Scientist: How does a small protein grip a site that combines an exposed strand, a hydrophobic patch and scattered charges? The target is a bacterial LytR/AlgR family response regulator transcription factor, possibly just one domain of it.

The target sequence is MAIKAIIIDDERLASIEKIETLNPDLIFLDIQMPGKTGFDLLSEVEKAPKVIFTTAYDEYAIKAFEVNALDYLLKPIEPKRLSDAIQKLQAEIFKESIGIN

The starting minibinder, our first template, is SLLFSLLPEVALQSFKLVEEFKKKGKKLYMIEIEVDVEINVKVEVEGEKDPEGKKLVEKYLKDIEEIRKKFQKLLQ

Folding the sequences together gives this model.
């Protein structure tokens, strides 16, 4: 079994195409990309993968919850927080494998 | 499982590469990560022939290889 993830730091048009063709299990998405936000990019994807947002600002936590993100990480990214966020992916994949919603 | 132990380490190194590109004013578009029995990464940057960017990516790839070796030793 493979876990596919993409870290997106810039470039929105190619990023949308990559997400839709690769079908990753997870994306890490910076809220404050040049131009439009990571929330805007997420809204343009037809089949959104599981998302962990990254940001320098803590004010986006409520909005990340509203779009059902797995987690929300402040920069600089702390190793324990990153590991905890990825454990949420593991939990979601496990639930899907045994059919619990 | 081993996959969910490896992914955080690879992701952490990947975020360090992103920060290095930002510090030097260089653009990194995305990093694709696939963790299976092996670790596979693809890094997409602007200026594929930029010598400084190439050195940063080469160091990142060496750091990824060290992660692979570390977990191989733990399995023995």
């Amino acid at each position: 079994m493979a876990i596919k993830a993409i870290i997106i730091d810039d470039e929105r048009l190619a990023s949308i195409e990559k997400i839709e063709t690769l079908n990753p299990d997870l994306i890490f998405l910076d809220i404050q990309m040049p131009g439009k936000t990571g929330f805007d990019l997420l809204s343009e994807v037809e089949k959104a993968p599981k998302v962990i947002f990254t940001t320098a600002y803590d004010e986006y936590a409520i909005k990340a919850f509203e779009v059902n993100a797995l987690d929300y990480l402040l920069k600089p990214i702390e190793p324990k927080r990153l590991s905890d966020a990825i454990q949420k992916l593991q939990a979601e994949i496990f639930k899907e494998s045994i059919g619990i919603n | 499982s081993l996959l969910f132990s490896l992914l955080p380490e690879v992701a952490l190194q990947s975020f360090k590469l992103v920060e290095e590109f930002k510090k030097k004013g260089k653009k990194l578009y995305m990093i694709e990560i696939e963790v299976d029995v092996e670790i596979n990464v693809k890094v997409e940057v602007e200026g594929e022939k930029d010598p400084e960017g190439k050195k940063l990516v080469e160091k990142y790839l060496k750091d990824i290889e060290e992660i692979r070796k570390k977990f191989q030793k733990l399995l023995q």

Colleague: It has to satisfy backbone hydrogen bonds, cover nonpolar surface and accommodate those charges. Here the binder's first strand pairs with the target's, while its first helix covers the patch. Every structure and binding outcome we discuss is computed, with nothing measured.

Scientist: The first trial is S14T/E19W, in the binder's first helix. S14 grazes target I7, and E19 grazes target K75. What happens?

Colleague: Predicted affinity decreases. T14 settles against target I7, but W19 finds no lasting partner. Losing an acid near a lysine may outweigh the added methyl contact, though the two changes can't be separated.

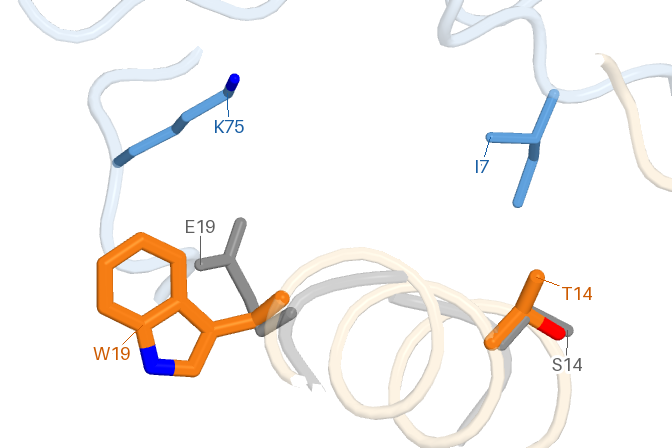
S14T/E19W near target I7 and K75, with old side chains gray, new ones orange and target residues blue. These views use one predicted model apiece and draw its polar contacts as dashes; the description keeps to bonds found in a majority of the models.

Scientist: What about P8Y/M30A? The binder's helical P8 touches target S83 and I86, and its strand residue M30 lies against target I6, S15 and K18.

Colleague: This is expected to be a stronger binder, and it becomes the template. Y8 keeps proline's partners and reaches target P79 and L82, while A30 makes only faint contact. The ring's wider hydrophobic coverage plausibly drives the gain, though neither change is tested alone.

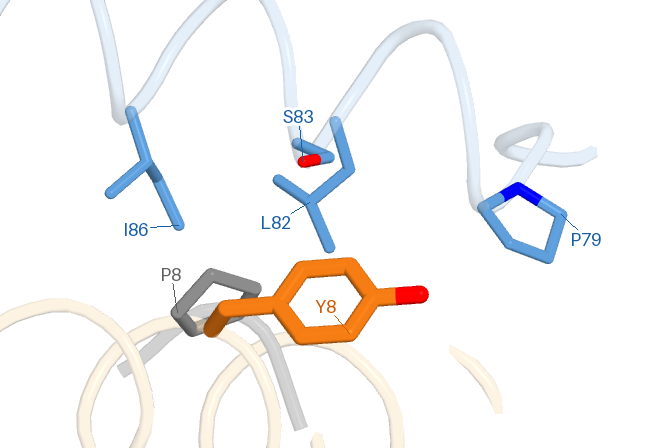
P8Y with target P79, L82, S83 and I86.

Scientist: Next is K22E/Y60F. Binder K22, in the first helix, sits near the like-charged target K75. Y60, in the second helix, has no persistent target contact.

Colleague: Predicted affinity is about the same, so the template stays. E22 forms a salt bridge with target K75 but lies near target D9 and D30, so attraction and repulsion may cancel. F60 remains out of contact.

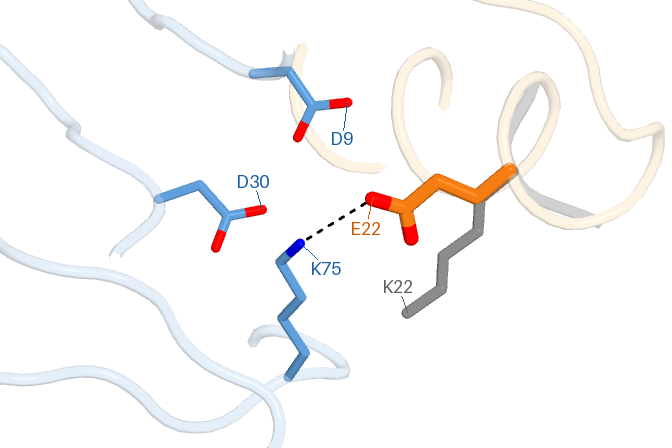
K22E with target D9, D30 and K75.

Scientist: And Y8E/L12Y? Binder Y8 covers target P79, L82, S83 and I86, and L12, a turn along, shares P79 and L82.

Colleague: Predicted binding holds roughly level, and neither change is kept. E8 touches target L82 and hydrogen-bonds to S83, while Y12 retains leucine's partners. The new bond and the neighboring ring may compensate for the lost coverage.

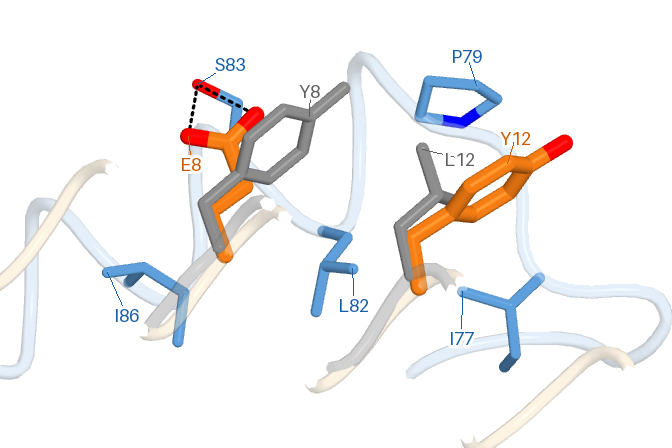
Y8E/L12Y with target P79, L82, S83 and I86.

Scientist: In the binder's strand, consider I33L/V35I. I33 pairs through its backbone with target A5 and touches A5 and I7. V35 pairs with and touches target I3.

Colleague: Predicted affinity hardly moves, leaving the template as it is. Side-chain contacts with target I7 and I3 drop away, but both backbone pairings survive, which suggests they matter more than the exact aliphatic shape.

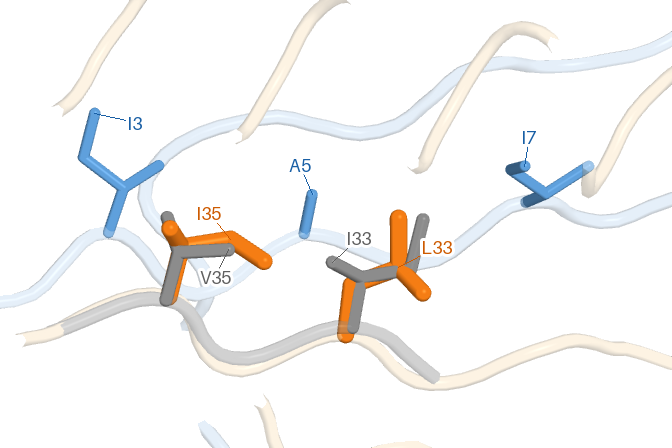
I33L/V35I with target I3, A5 and I7.

Scientist: How does F4N/I31L fare? Binder F4, early in the helix, nestles among target I3, I86, L89, Q90 and I93. Strand residue I31 pairs with target I7.

Colleague: It is expected to be a weaker binder. N4 reaches only target I86 and Q90, while L31 keeps the pairing and adds side-chain contact with I7. The likelier cost is replacing a ring with a small polar amide in a largely hydrophobic pocket.

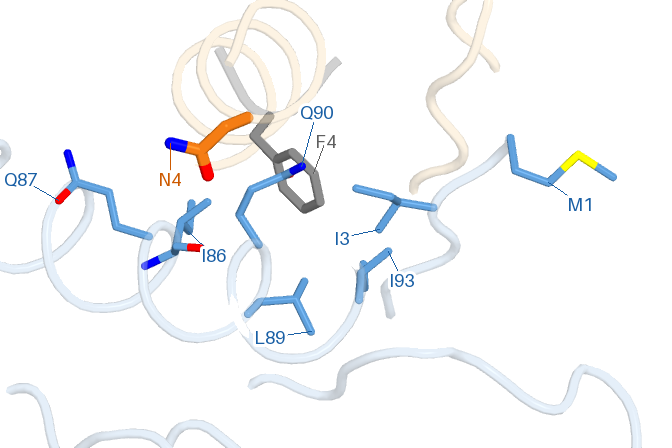
F4N with target I3, I86, L89, Q90 and I93.

Scientist: Then comes Y8P/D36E. Binder Y8 spans target P79, L82, S83 and I86, and strand residue D36 touches target A2.

Colleague: Predicted affinity decreases sharply. P8 loses target P79 and L82, and binder F4 loses target I86, while E36 still touches A2. Proline covers less surface and lacks a backbone hydrogen-bond donor, so I suspect it more than the longer acid.

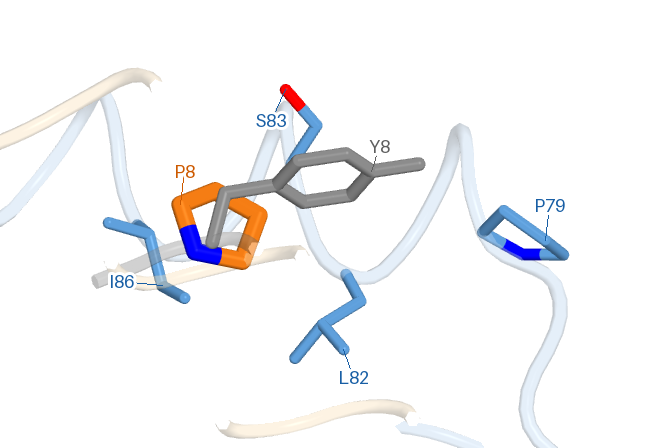
Y8P with target P79, L82, S83 and I86.

Scientist: What of E32D/I33L? The binder's strand residue E32 touches target I6 and L22 and forms a salt bridge with K18. I33 pairs with target A5 and touches A5 and I7.

Colleague: Predicted affinity is essentially unchanged, and the template stands. D32 gives up target I6 and L22, and L33 gives up I7. The salt bridge and backbone pairing persist, which may be enough.

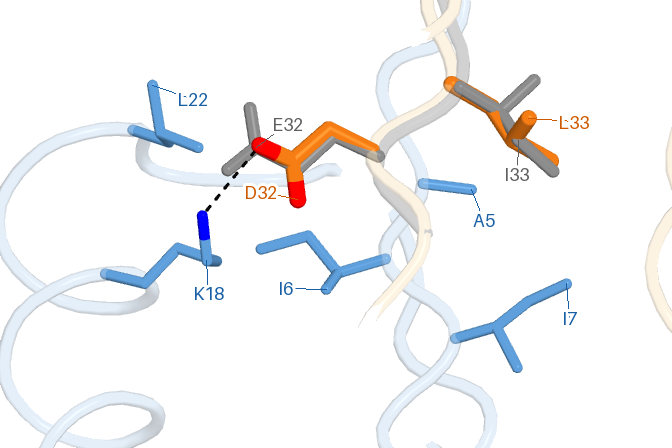
E32D/I33L with target A5, I6, I7, K18 and L22.

Scientist: Now F15L/I31M. The binder's helical F15 sits among target I7, F28, T54, I77 and L82, and I31 pairs with target I7.

Colleague: This is expected to bind about as well as the template, which stays. L15 loses only target T54, and M31 keeps the pairing while leaning on I7. Binder E19 also gains a salt bridge with target K75. Leucine seems adequate here, at least with that help.

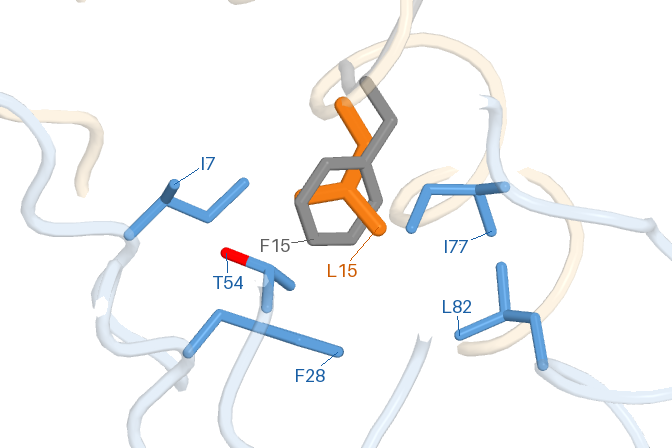
F15L with target I7, F28, T54, I77 and L82.

Scientist: And F4Y/A11S, both in the binder's helix? F4 contacts target I3, I86, L89, Q90 and I93, and A11 faces target F28 and L82.

Colleague: There is no appreciable shift in predicted affinity, and neither is adopted. Both keep their partners. Each adds only a hydroxyl, so preserving the ring at 4 and a small side chain at 11 probably preserves the fit.

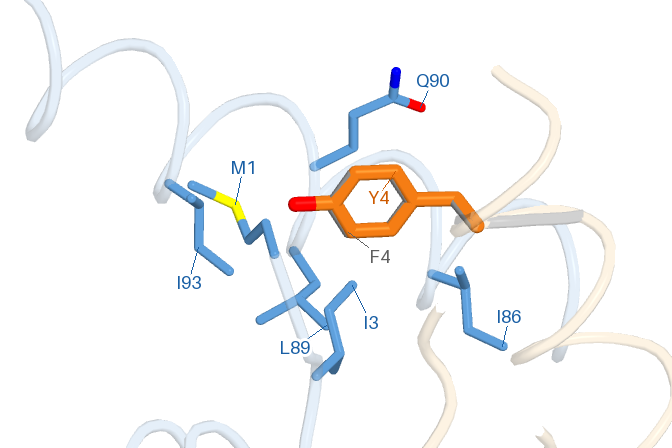
F4Y with target I3, I86, L89, Q90 and I93.

Scientist: What does D36E/I39P do? Binder D36 touches target A2, while I39, in the following loop, has no regular contact with the target.

Colleague: Predicted affinity increases, and this becomes the template. E36 still touches target A2, P39 stays clear, and binder E46 gains a salt bridge with target K18. Proline may stiffen the loop, but the local contacts don't explain the gain. It does suggest that Y8P caused the earlier drop alongside D36E.

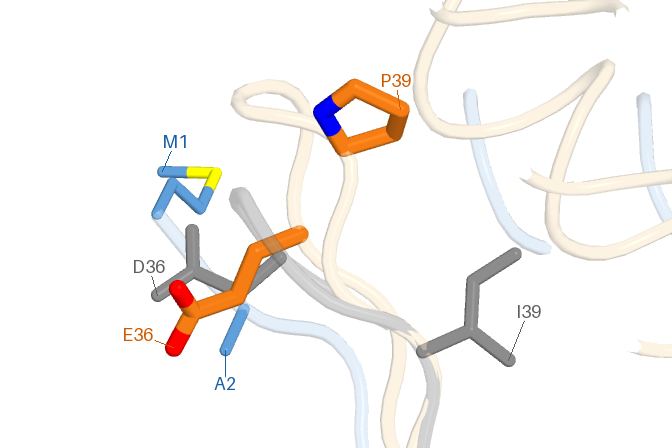
D36E/I39P with target M1 and A2.

Scientist: Back in the binder's helix, take A11V/E19M. A11 rests against target F28, and E19 only brushes target K75 and P76.

Colleague: It is expected to be a much weaker binder. No reliable bound arrangement emerges, so new contacts can't be read. Branched valine may crowd a spot that accepted serine, and losing the acid at 19 may contribute.

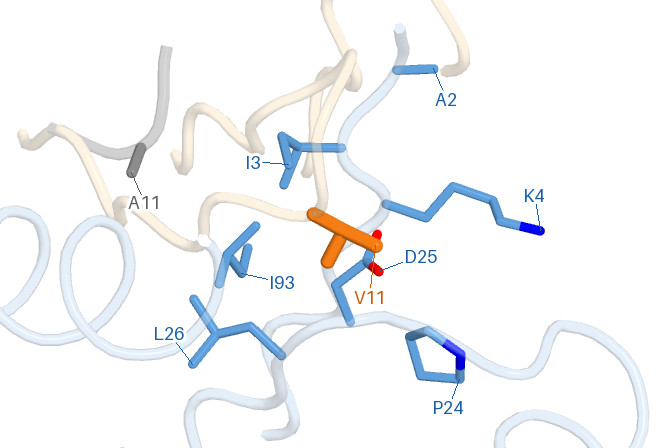
A11V, overlaid on the template's pose, with target residues including I3, P24, D25 and L26.

Scientist: How about A30M/I33V in the binder's strand? A30 skims target I6 and I7. I33 pairs with target A5 and touches A5 and I7.

Colleague: We get a stronger predicted binder and a new template. The restored M30 reaches target I6, S15 and K18, while V33 keeps only the backbone pairing and binder E46 loses its salt bridge. Methionine's extra coverage and valine's preference for strands could both help.

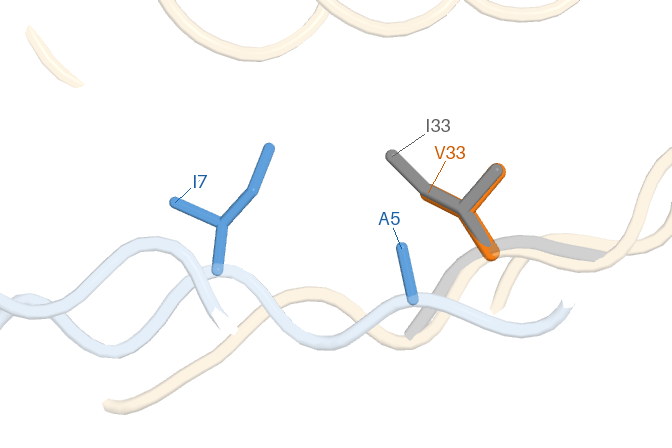
I33V with target A5 and I7.

Scientist: Next, L3Y/E34Y. The binder's helical L3 touches target M1 and I3, and its strand residue E34 lies against target A2 and K4.

Colleague: Predicted affinity falls steeply. Y3 has no sustained contact, while Y34 keeps glutamate's partners without its charge. Lost hydrophobic contact and lost attraction to target K4 are both plausible causes, and binder V37's new backbone bond to target M1 doesn't compensate.

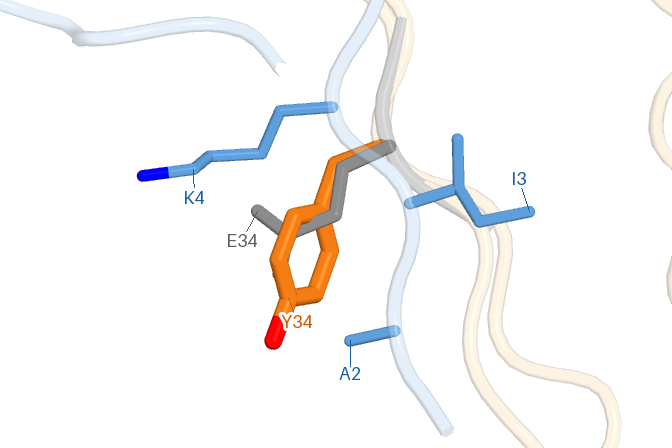
E34Y with target A2, I3 and K4.

Scientist: And Y29F/V35F, at opposite ends of the binder's strand? Y29 makes backbone bonds to target D9 and D10 and touches D10 and R12. V35 pairs with target I3.

Colleague: This is expected to be a far weaker binder. The backbone bonds remain, F29 trades target R12 for E11, and F35 touches I3. Binder L7 and E36 lose target I3 and A2, respectively. The bulky F35 may displace its neighbors, or the polar loop may favor tyrosine's hydroxyl.

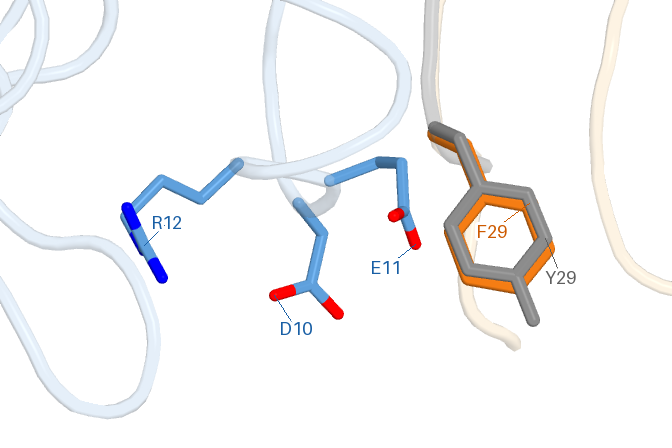
Y29F with target D10, E11 and R12.

Scientist: What about K22D/E32S? Binder K22 forms a salt bridge with target D9 and sits near target K75. Binder E32 forms one with target K18.

Colleague: Predicted affinity decreases greatly, and the complex can't be modelled with confidence. Earlier trials tolerated an acid at 22 and a shorter acid at 32, so removing the charge at 32, or both salt bridges together, may be the problem.

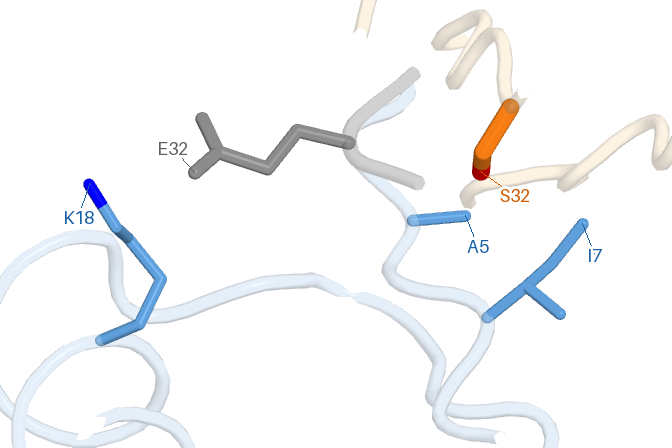
E32S, overlaid on the template's pose, with target A5, I7 and K18.

Scientist: And S1Y/M30Q? S1, at the binder's tip, glances off target Q90, and M30 lies along target I6, S15 and K18.

Colleague: The result is a weaker predicted binder. Y1 still scarcely reaches target Q90. Q30 keeps target I6 and hydrogen-bonds to S15, but loses K18. That bond may not repay the cost of partly burying an amide.

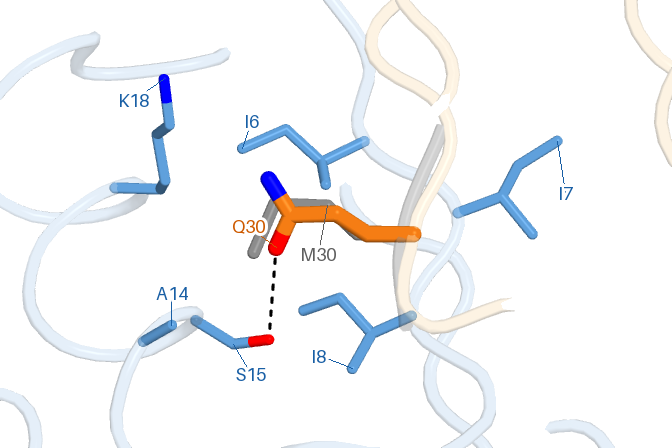
M30Q with target I6, S15 and K18.

Scientist: Which design comes out best overall?

Colleague: The template reached with A30M/I33V. It differs from the start by P8Y/I33V/D36E/I39P, has a confidently modelled interface and is expected to be a much stronger binder.

Its sequence is SLLFSLLYEVALQSFKLVEEFKKKGKKLYMIEVEVEVEPNVKVEVEGEKDPEGKKLVEKYLKDIEEIRKKFQKLLQ

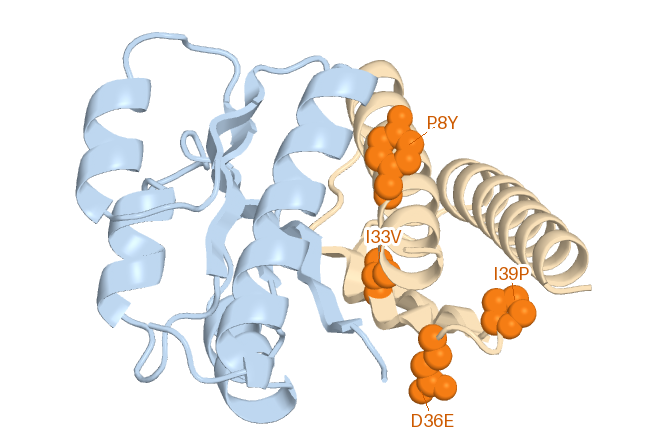
The final complex, with the target pale blue, the binder pale orange and side chains differing from the start as orange spheres.

Scientist: So what does this target want from a binder?

Colleague: Most changes came in pairs, so preferences for single positions are inferences. The predictions favor a strand whose backbone at binder positions 29, 31, 33 and 35 pairs along the target from D10 to I3. They favor tyrosine at 29, methionine at 30, modest aliphatic side chains at 31, 33 and 35, and an acid at 32 facing target K18. Glutamate at 36 with proline at 39 is also favored.

On the binder's helix, they favor leucine at 3, an aromatic ring at 4, tyrosine over proline at 8, a small residue at 11, and sizable hydrophobic side chains at 12 and 15. They argue against a small polar residue at 4, branching at 11, an amide at 30, a ring at 35, and removing the acids at 19, 32 and 34 that lie near target lysines.